# A nanobody against a 4Fe-4S binding protein, mutation by mutation

Let's begin with a 122-residue nanobody that sits with all three CDR loops and part of its framework against the target, a 4Fe-4S binding protein from Ilumatobacter sp., possibly just one domain of it. Every structure and outcome here comes from prediction rather than measurement, and real binding may differ.

The target: MTLRSPDRAPDRAPDRAPDRAPDRAPEQGRPTTVRIDTSCTACGNCIITCGPRALRPAPGRPAVIDDSCTVCGECIEVCPDGAITEIRLGSSQ

The starting design: EVQLQASGGGFVQPGGSLRLSCAASGSLSSYYLVGWFRQAPGKEREFVSAITIRTRERSYYADSVKGRFTISRDNSKNTVYLQMNSLRAEDTATYYCAPPGGGYYYYYYAYWGQGTQVTVSS

In silico complex, binder last:
Amino acid sequence: MTLRSPDRAPDRAPDRAPDRAPDRAPEQGRPTTVRIDTSCTACGNCIITCGPRALRPAPGRPAVIDDSCTVCGECIEVCPDGAITEIRLGSSQ
Amino acid sequence: EVQLQASGGGFVQPGGSLRLSCAASGSLSSYYLVGWFRQAPGKEREFVSAITIRTRERSYYADSVKGRFTISRDNSKNTVYLQMNSLRAEDTATYYCAPPGGGYYYYYYAYWGQGTQVTVSS
Repeated sequence: MTLRSPDRAPDRAPDRAPDRAPDRAPEQGRPTTVRIDTSCTACGNCIITCGPRALRPAPGRPAVIDDSCTVCGECIEVCPDGAITEIRLGSSQ
Repeated sequence: EVQLQASGGGFVQPGGSLRLSCAASGSLSSYYLVGWFRQAPGKEREFVSAITIRTRERSYYADSVKGRFTISRDNSKNTVYLQMNSLRAEDTATYYCAPPGGGYYYYYYAYWGQGTQVTVSS
């Protein structure tokens, strides 16, 4: 079985399992972290502005520590490349 | 053609104050963020403070200077200032103003503008 179809994959709960699975469901549409794409020129502005220190130097572009990010948006405001967007983790697709 | 020029350094006794200026040759709003950095002989460049330009004003400080240094800007003069109070011997360094960059991300550029020397003599 080389396909990604249901016939091949061992089935876990589908991605659309109830949002109120027993202990929590995130609010729809709220971002939970940021993502830095390949437009980044590694200038470092975002690292300077990140109070919770969720952005760390790494090869190419900063690494994001999702659990530390407070989604304050300051990094986006200072990015000259437009490389940073808010995203929501925990959603399939 | 230098875009940002630091000035205002000098000799001061511990506990003293200095105000540094960072003058832009054009509009400050060419930048998203302007920072102060310093380097003592034999040490790596370190971040001191930064201020946003094109957005609501926010200021950032290294832990070592928080509470003693105050960064500010005057957009009508295209100048960023660093007020340094309660100076200590460890503040002795050449101070530079620039768009920010950690040493890691700016490793391959070798050119800093002229800095301004701050010497705090114990």

Numbering is sequential along each chain, not an antibody scheme. In CDR1, Tyr32 rests on the target's Val78 and Pro80, and Leu33 on its Asn45, Ile48 and Thr49. In CDR2, Thr55 meets the target's Glu77, and Arg58 forms a salt bridge with its Glu74. Framework residues Phe47, Tyr60 and Asp63 reach the target's Ile48, Glu74 and Arg53, respectively. CDR3 touches through Pro100, Tyr104 and Tyr105.

This is our first lead. All mutations are in the binder, and each variant is made from, and compared with, the current lead.

## p.Tyr107Asp

Tyr107, in CDR3, has no steady contact with the target. Introducing p.Tyr107Asp has essentially no predicted effect on binding, so the lead stays. The pose shifts, but aspartate finds no partner either, which probably explains why the added charge is tolerated.

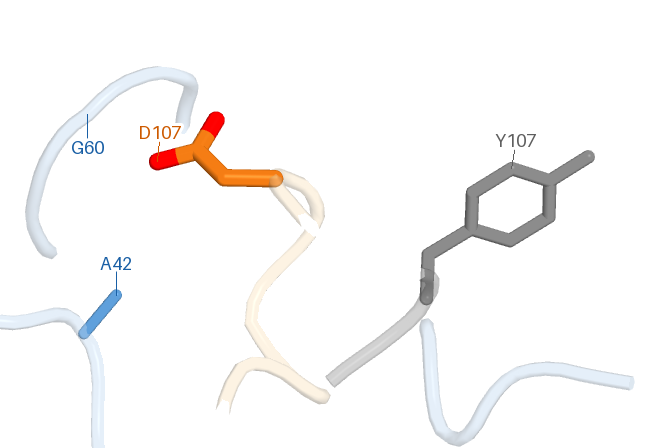
p.Tyr107Asp near the target's Ala42 and Gly60, with the old side chain gray, the new one orange and target residues blue. The close-ups each come from a single predicted structure, whose polar contacts are dashed; the text counts only contacts that most of the models share.

## p.Tyr32Ser/p.Leu33Glu/p.Tyr106Asp

Tyr32 covers the target's Val78 and Pro80, Leu33 its Asn45, Ile48 and Thr49, and Tyr106 makes no steady contact. Benchmarked against the current lead, this variant ranks far lower for predicted binding. No reliable pose emerges. Losing a ring and putting a charge against a largely nonpolar patch could both be costly, but we cannot separate the mutations.

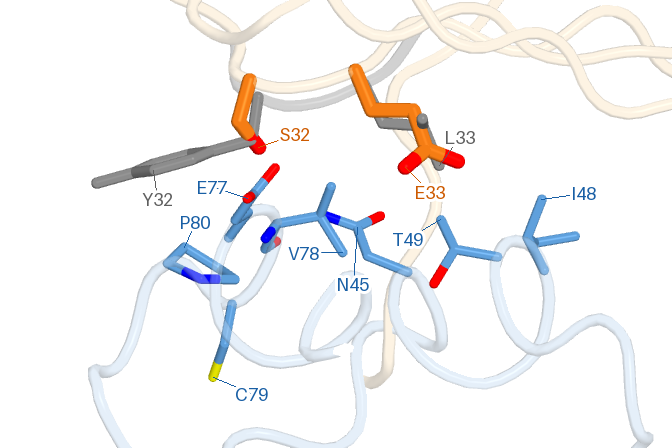
p.Tyr32Ser and p.Leu33Glu laid onto the earlier pose, near the target's Asn45, Ile48, Val78 and Pro80.

## p.Tyr32Leu/p.Thr55Gly/p.Arg58Leu

Here Tyr32 changes along with Thr55, which touches the target's Glu77, and Arg58, which pairs with its Glu74. The predicted effect on binding is unfavorable. Leu32 still covers the target's Val78 and Pro80, but Gly55 loses contact, and Leu58 meets Glu74 without a salt bridge. The lost charge pair is a plausible contributor.

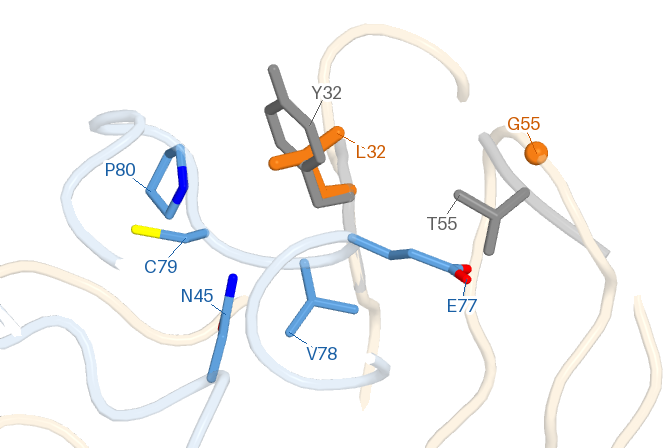
p.Tyr32Leu and p.Thr55Gly with the target's Glu77, Val78 and Pro80.

## p.Tyr105Trp

Tyr105 lies against the target's Ala42, Ile47, Pro57, Arg61 and Pro62, and hydrogen-bonds to its Ala58 backbone. With tryptophan here, the binder is expected to bind about as strongly, and we keep the lead. In a shifted pose, Trp105 retains only the target's Ile47 and Pro57. Perhaps its larger ring compensates for the lost contacts.

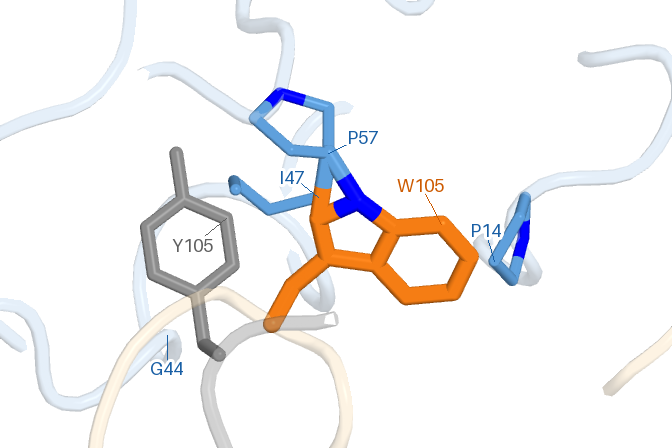
p.Tyr105Trp with the target's Gly44, Ile47 and Pro57, the old binder laid onto the new pose.

## p.Tyr31Phe/p.Pro100Gly/p.Tyr104Ser

Tyr31, in CDR1, makes no steady contact. Pro100 touches the target's Asn45, and Tyr104 its Ala58 and Pro59. Together, these mutations improve predicted binding, and the variant becomes the current lead.

Phe31 and Ser104 have no steady partners, and Gly100 only grazes the target's Asn45 and Ile48. But the pose shifts: the binder's Tyr60 gains the target's Ile48, and the Gly101 backbone hydrogen-bonds to its Asn45. A more flexible CDR3 may settle better, though no single mutation can take the credit.

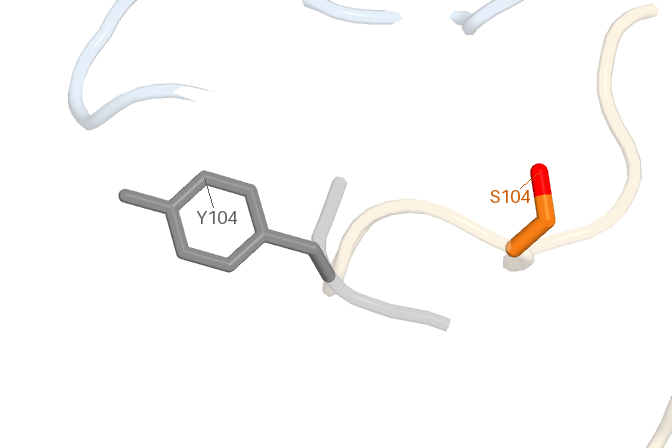
p.Tyr104Ser, with no target residue close enough to be drawn.

## p.Ser30Arg/p.Gly100Leu/p.Ala110Asp

Ser30 in CDR1 and Ala110 in CDR3 lack steady contacts, while Gly100 brushes the target's Asn45 and Ile48. Against the current lead, this variant ranks far lower for predicted binding and has no dependable pose. New charges or added bulk could disturb the loops, but we have no contacts to tell us which.

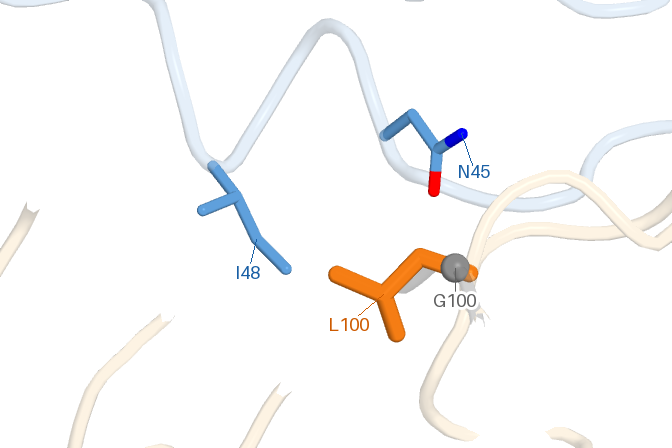
p.Gly100Leu laid onto the earlier pose, beside the target's Asn45 and Ile48.

## p.Leu33Val/p.Thr55Ile/p.Tyr105Glu

Leu33 sits on the target's Asn45, Ile48 and Thr49, Thr55 skims its Glu77, and Tyr105 covers its Ile47, Pro57 and Pro62. The computed effect on binding is unfavorable.

In a shifted pose, Val33 touches the target's Asn45 and Val78, Ile55 meets its Glu77, and Glu105 has no steady contact. The binder's Tyr60 loses the target's Ile48, while Tyr107 moves onto its Ile47 and Pro57. That takeover suggests this nonpolar patch suits a ring better than a carboxylate.

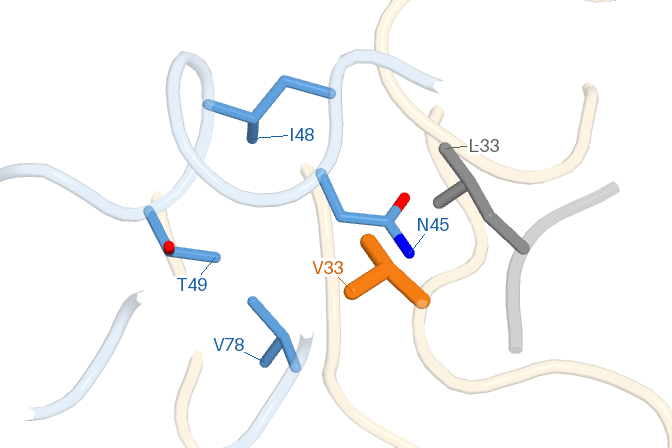
p.Leu33Val with the target's Asn45, Ile48, Thr49 and Val78.

## p.Gly100Leu

Now Gly100, lightly touching the target's Asn45 and Ile48, changes alone. With leucine here, the binder is expected to bind far less strongly. Leu100 takes up the target's Ile48, and Leu33 loses it. The pose shifts, bringing the binder's Tyr106 onto the target's Ala42, Ile47 and Pro62. So new contacts need not mean improvement; in this version of the loop, leucine may force an awkward fit.

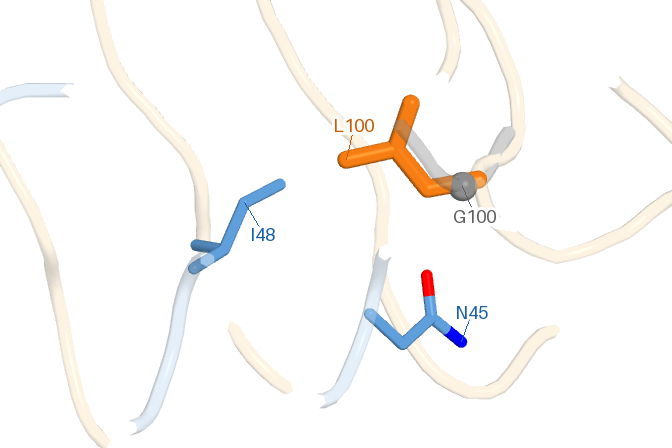
p.Gly100Leu beside the target's Asn45 and Ile48, the old binder laid onto the new pose.

## p.Gly100Leu/p.Gly102Ser/p.Tyr109Ser

The same mutation comes with changes at Gly102, which grazes the target's Cys43, and Tyr109, which has no steady partner. The combination greatly impairs predicted binding. Leu100 again meets the target's Ile48, the binder's Tyr60 loses it, and neither serine makes steady contact. The leucine alone could account for this.

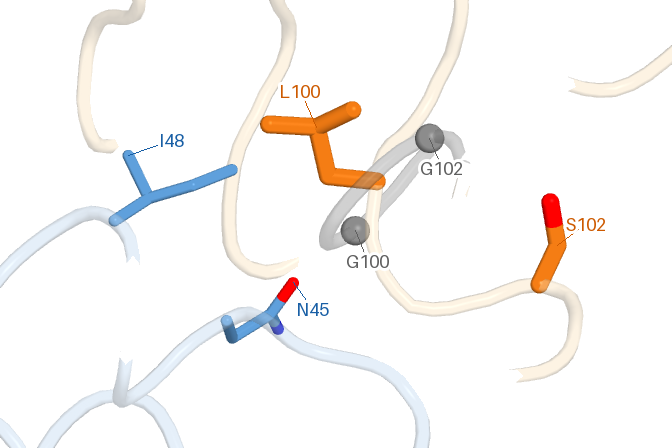
p.Gly100Leu and p.Gly102Ser with the target's Asn45 and Ile48.

## p.Leu33Phe/p.Thr55Gly/p.Tyr105Phe

We return to Leu33 on the target's Asn45, Ile48 and Thr49, Thr55 near its Glu77, and Tyr105 on its Ile47, Pro57 and Pro62. This variant ranks far below the current lead for predicted binding, without a trustworthy pose. Phe33 may be too bulky, Gly55 may loosen CDR2, and Phe105 lacks a hydroxyl, but these remain guesses.

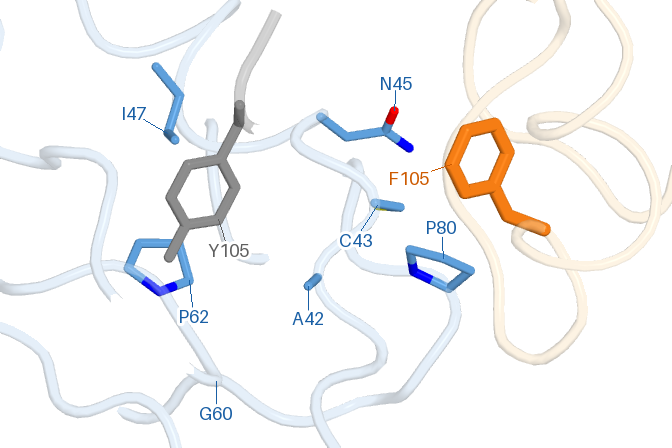
p.Tyr105Phe laid onto the earlier pose, near the target's Ala42, Ile47 and Pro62.

## p.Thr55Gly/p.Arg58Leu/p.Gly102Ser

In the current lead, Arg58 forms salt bridges with the target's Glu74 and Glu77. Thr55 skims that same Glu77, and Gly102 the target's Cys43. The predicted effect on binding is strongly unfavorable. Leu58 touches the target's Glu74 but cannot pair with its charge, Gly55 and Ser102 lack steady contacts, and the shifted pose takes Tyr60 off the target's Ile48. Again, the missing positive charge is a suspect.

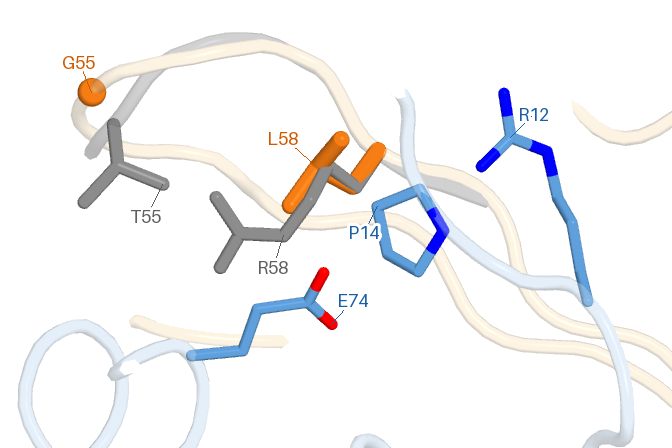
p.Arg58Leu and p.Thr55Gly with the target's Arg12, Pro14 and Glu74.

## p.Gly100Leu/p.Tyr108Asn/p.Tyr109Ser

Gly100, at the edge of the target's Asn45 and Ile48, changes alongside CDR3's Tyr108 and Tyr109, neither in steady contact. So mutated, the binder is expected to bind far less strongly. The pose shifts, with Leu100 on the target's Ile48 and Tyr106 on its Ala42 and Ile47. Asn108 and Ser109 find no partners, so this looks much like the leucine alone.

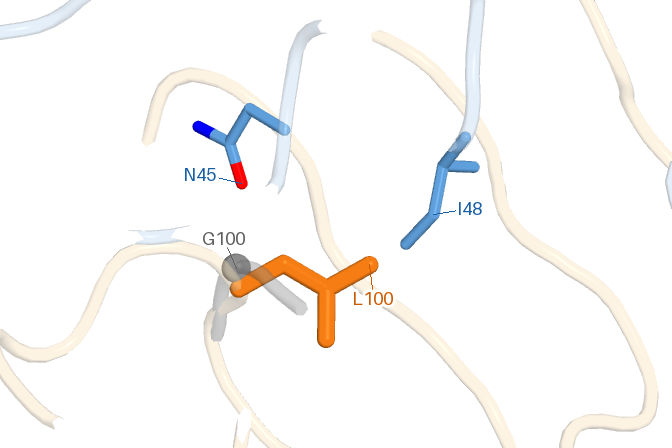
p.Gly100Leu next to the target's Asn45 and Ile48.

## p.Gly100Leu/p.Tyr108Asn/p.Ala110Asp

Here the changes at Gly100 and Tyr108 are joined by one at Ala110, which has no steady partner. Introducing them greatly impairs predicted binding. In the shifted pose, Leu100's backbone hydrogen-bonds to the target's Asn45, Leu33 loses its hold on the target's Ile48, and Asn108 and Asp110 make no steady contact. Apparently these outlying changes cannot help the loop accommodate leucine.

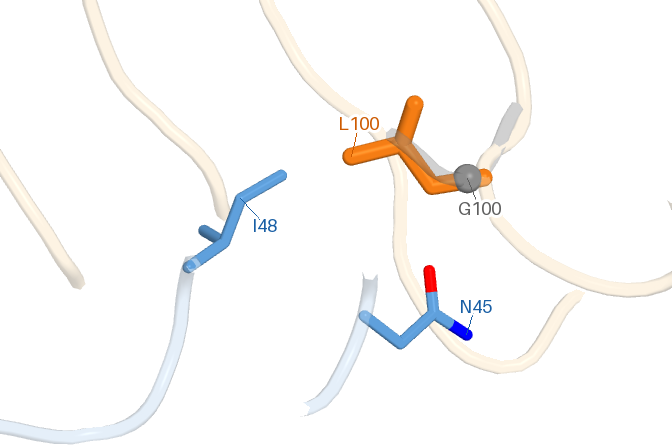
p.Gly100Leu with the target's Asn45 and Ile48, the old binder laid onto the new pose.

## p.Phe31Tyr/p.Gly100Leu/p.Gly101Pro

Phe31 has no steady contact, Gly100 brushes the target's Asn45 and Ile48, and Gly101's backbone hydrogen-bonds to its Cys43 and Asn45. Benchmarked against the current lead, this variant ranks higher for predicted binding, and we carry it forward.

The pose shifts. Pro101 nestles against the target's Cys43, Asn45 and Pro80, while Leu100 only grazes the surface and Tyr31 stays unengaged. Tyr32 gains the target's Cys79, and Leu33 trades its Ile48 contact for the target's Val78. Proline restricts the backbone and may set a loop shape that accommodates leucine, although it is not tested alone.

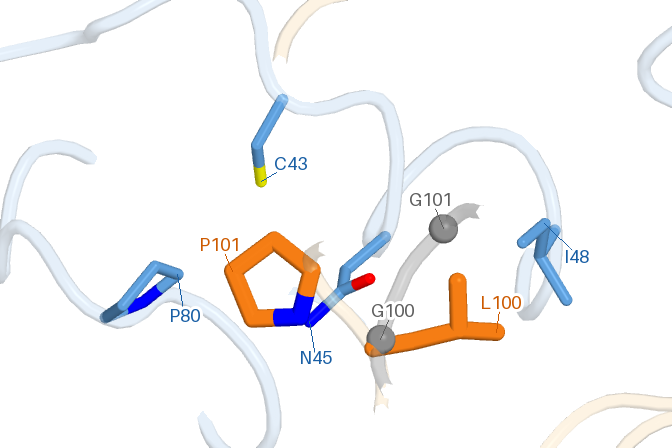
p.Gly101Pro and p.Gly100Leu with the target's Cys43, Asn45, Ile48 and Pro80.

## p.Leu100Gly/p.Tyr105Ile/p.Tyr106His

Leu100 lightly touches the target's Asn45 and Ile48. Tyr105 now covers the target's Ala42, Gly44, Ile47, Pro57 and Pro62, hydrogen-bonding to its Ala42 and Ala58 backbones. Tyr106 rests on the target's Ala42 and Pro59, bonding to its Ala58 and Gly60 backbones. The computed effect on binding is strongly unfavorable.

As the pose shifts, Ile105 disengages, His106 only brushes the target's Ala42, and Gly100 skims its Cys43 and Asn45. Contacts gained elsewhere apparently cannot replace the tyrosines' packing and hydrogen bonds, though the glycine may contribute too.

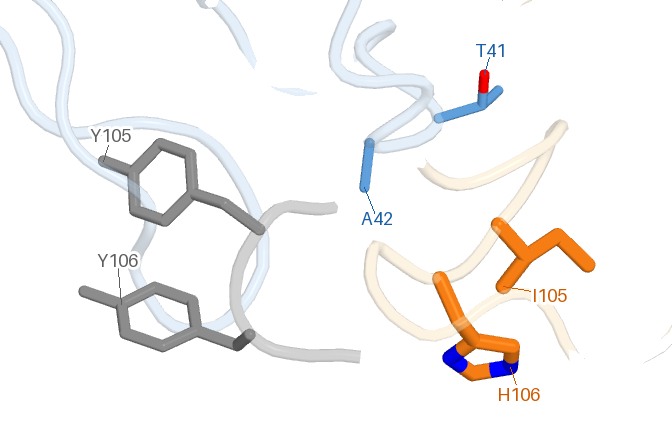
p.Tyr105Ile and p.Tyr106His with the target's Thr41 and Ala42.

## p.Leu100Thr

Leu100, still only grazing the target's Asn45 and Ile48, changes alone. With threonine, the binder is expected to bind less strongly. Thr100 meets the target's Cys43 in a shifted pose. Leu33 swaps the target's Val78 for Ile48 and Tyr106 gains its Pro57, but Tyr32 loses the target's Cys79 and Pro101 its Asn45. Next to proline, leucine may matter mainly by positioning its neighbors.

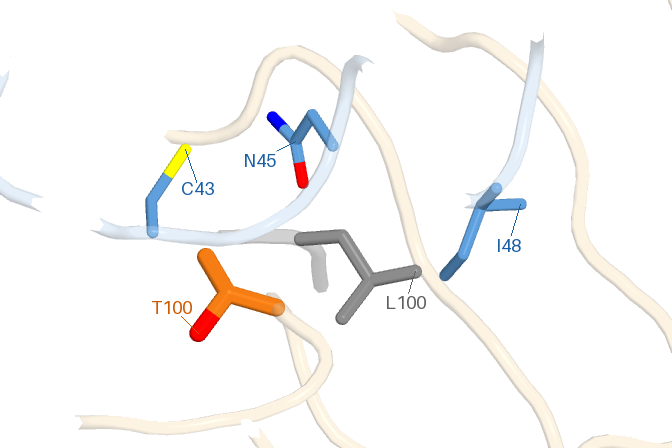
p.Leu100Thr with the target's Cys43, Asn45 and Ile48.

## p.Ile53Leu

Ile53, in CDR2, has no steady target contact. Introducing p.Ile53Leu improves predicted binding, making this the current lead. Leu53 has no steady contact either, but Thr55 now rests on the target's Glu77, while Pro101 loses its Asn45 contact. The effect may be indirect, through CDR2's shape; the contacts don't really explain it.

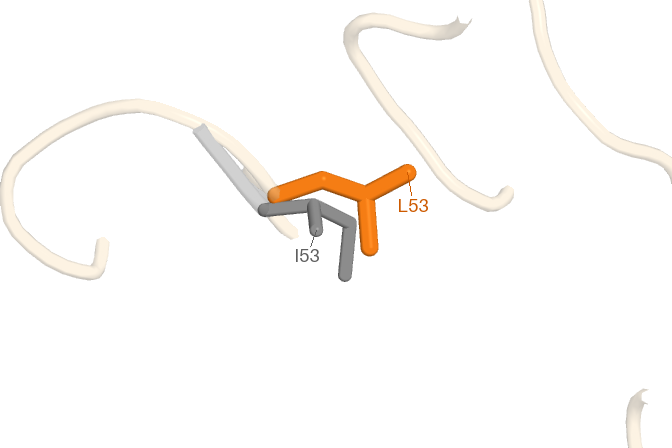
p.Ile53Leu, with no target residue near enough to be drawn.

## p.Arg58Val

Arg58 lies against the target's Glu74 and forms salt bridges with its Glu74 and Glu77. Against the current lead, this variant ranks far lower for predicted binding, and no reliable pose is found. This time the position is isolated. Valine is short and uncharged, so the likely cause is losing arginine's reach and charge.

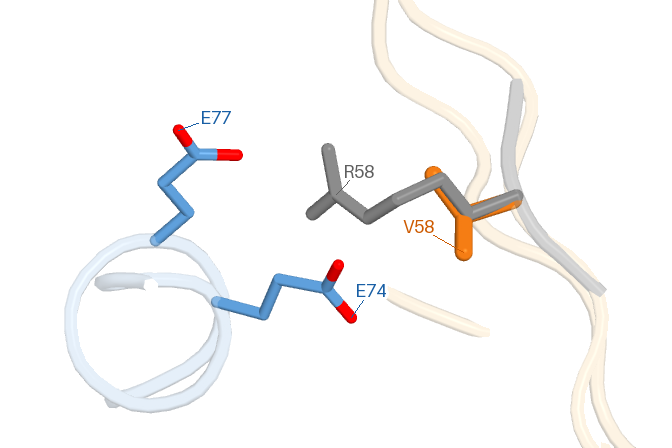
p.Arg58Val laid onto the earlier pose, with the target's Glu74 and Glu77.

## What this target wants

The best design is the p.Ile53Leu variant. Relative to the start it carries p.Ile53Leu/p.Pro100Leu/p.Gly101Pro/p.Tyr104Ser, with position 31 back at tyrosine. It ranks far higher for predicted binding, and its modelled interface is confident.

The final design: EVQLQASGGGFVQPGGSLRLSCAASGSLSSYYLVGWFRQAPGKEREFVSAITLRTRERSYYADSVKGRFTISRDNSKNTVYLQMNSLRAEDTATYYCAPLPGGSYYYYYAYWGQGTQVTVSS

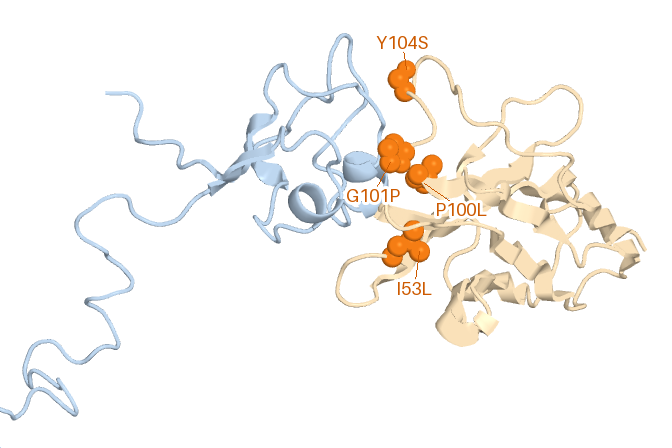
The whole final complex, with the target pale blue, the binder pale orange and side chains that differ from the start as orange spheres.

So what do the predictions favor? First, a long, positive side chain at binder position 58, facing the target's Glu74 and Glu77, with Thr55 and Tyr60 alongside. The binder's Asp63 pairs with the target's Arg53 at both start and finish, though it is never varied.

Second, they favor nonpolar cover: Tyr32 on the target's Val78, Cys79 and Pro80, Leu33 on its Asn45 and Val78, and Phe47 and Tyr60 on its Ile48. In CDR3, they favor an aromatic ring at 105 over the target's Ile47 and Pro57, with Tyr105 and Tyr106 hydrogen-bonding to the target's backbone. Much of this evidence comes from combined mutations.

Finally, they favor Leu53 in CDR2, and Leu100 together with Pro101, which sits on the target's Cys43 and Pro80. They argue against leucine at 100 beside glycine at 101, against removing the charge at 58, and, more tentatively, against acidic side chains at 33 or 105, where the target is largely nonpolar.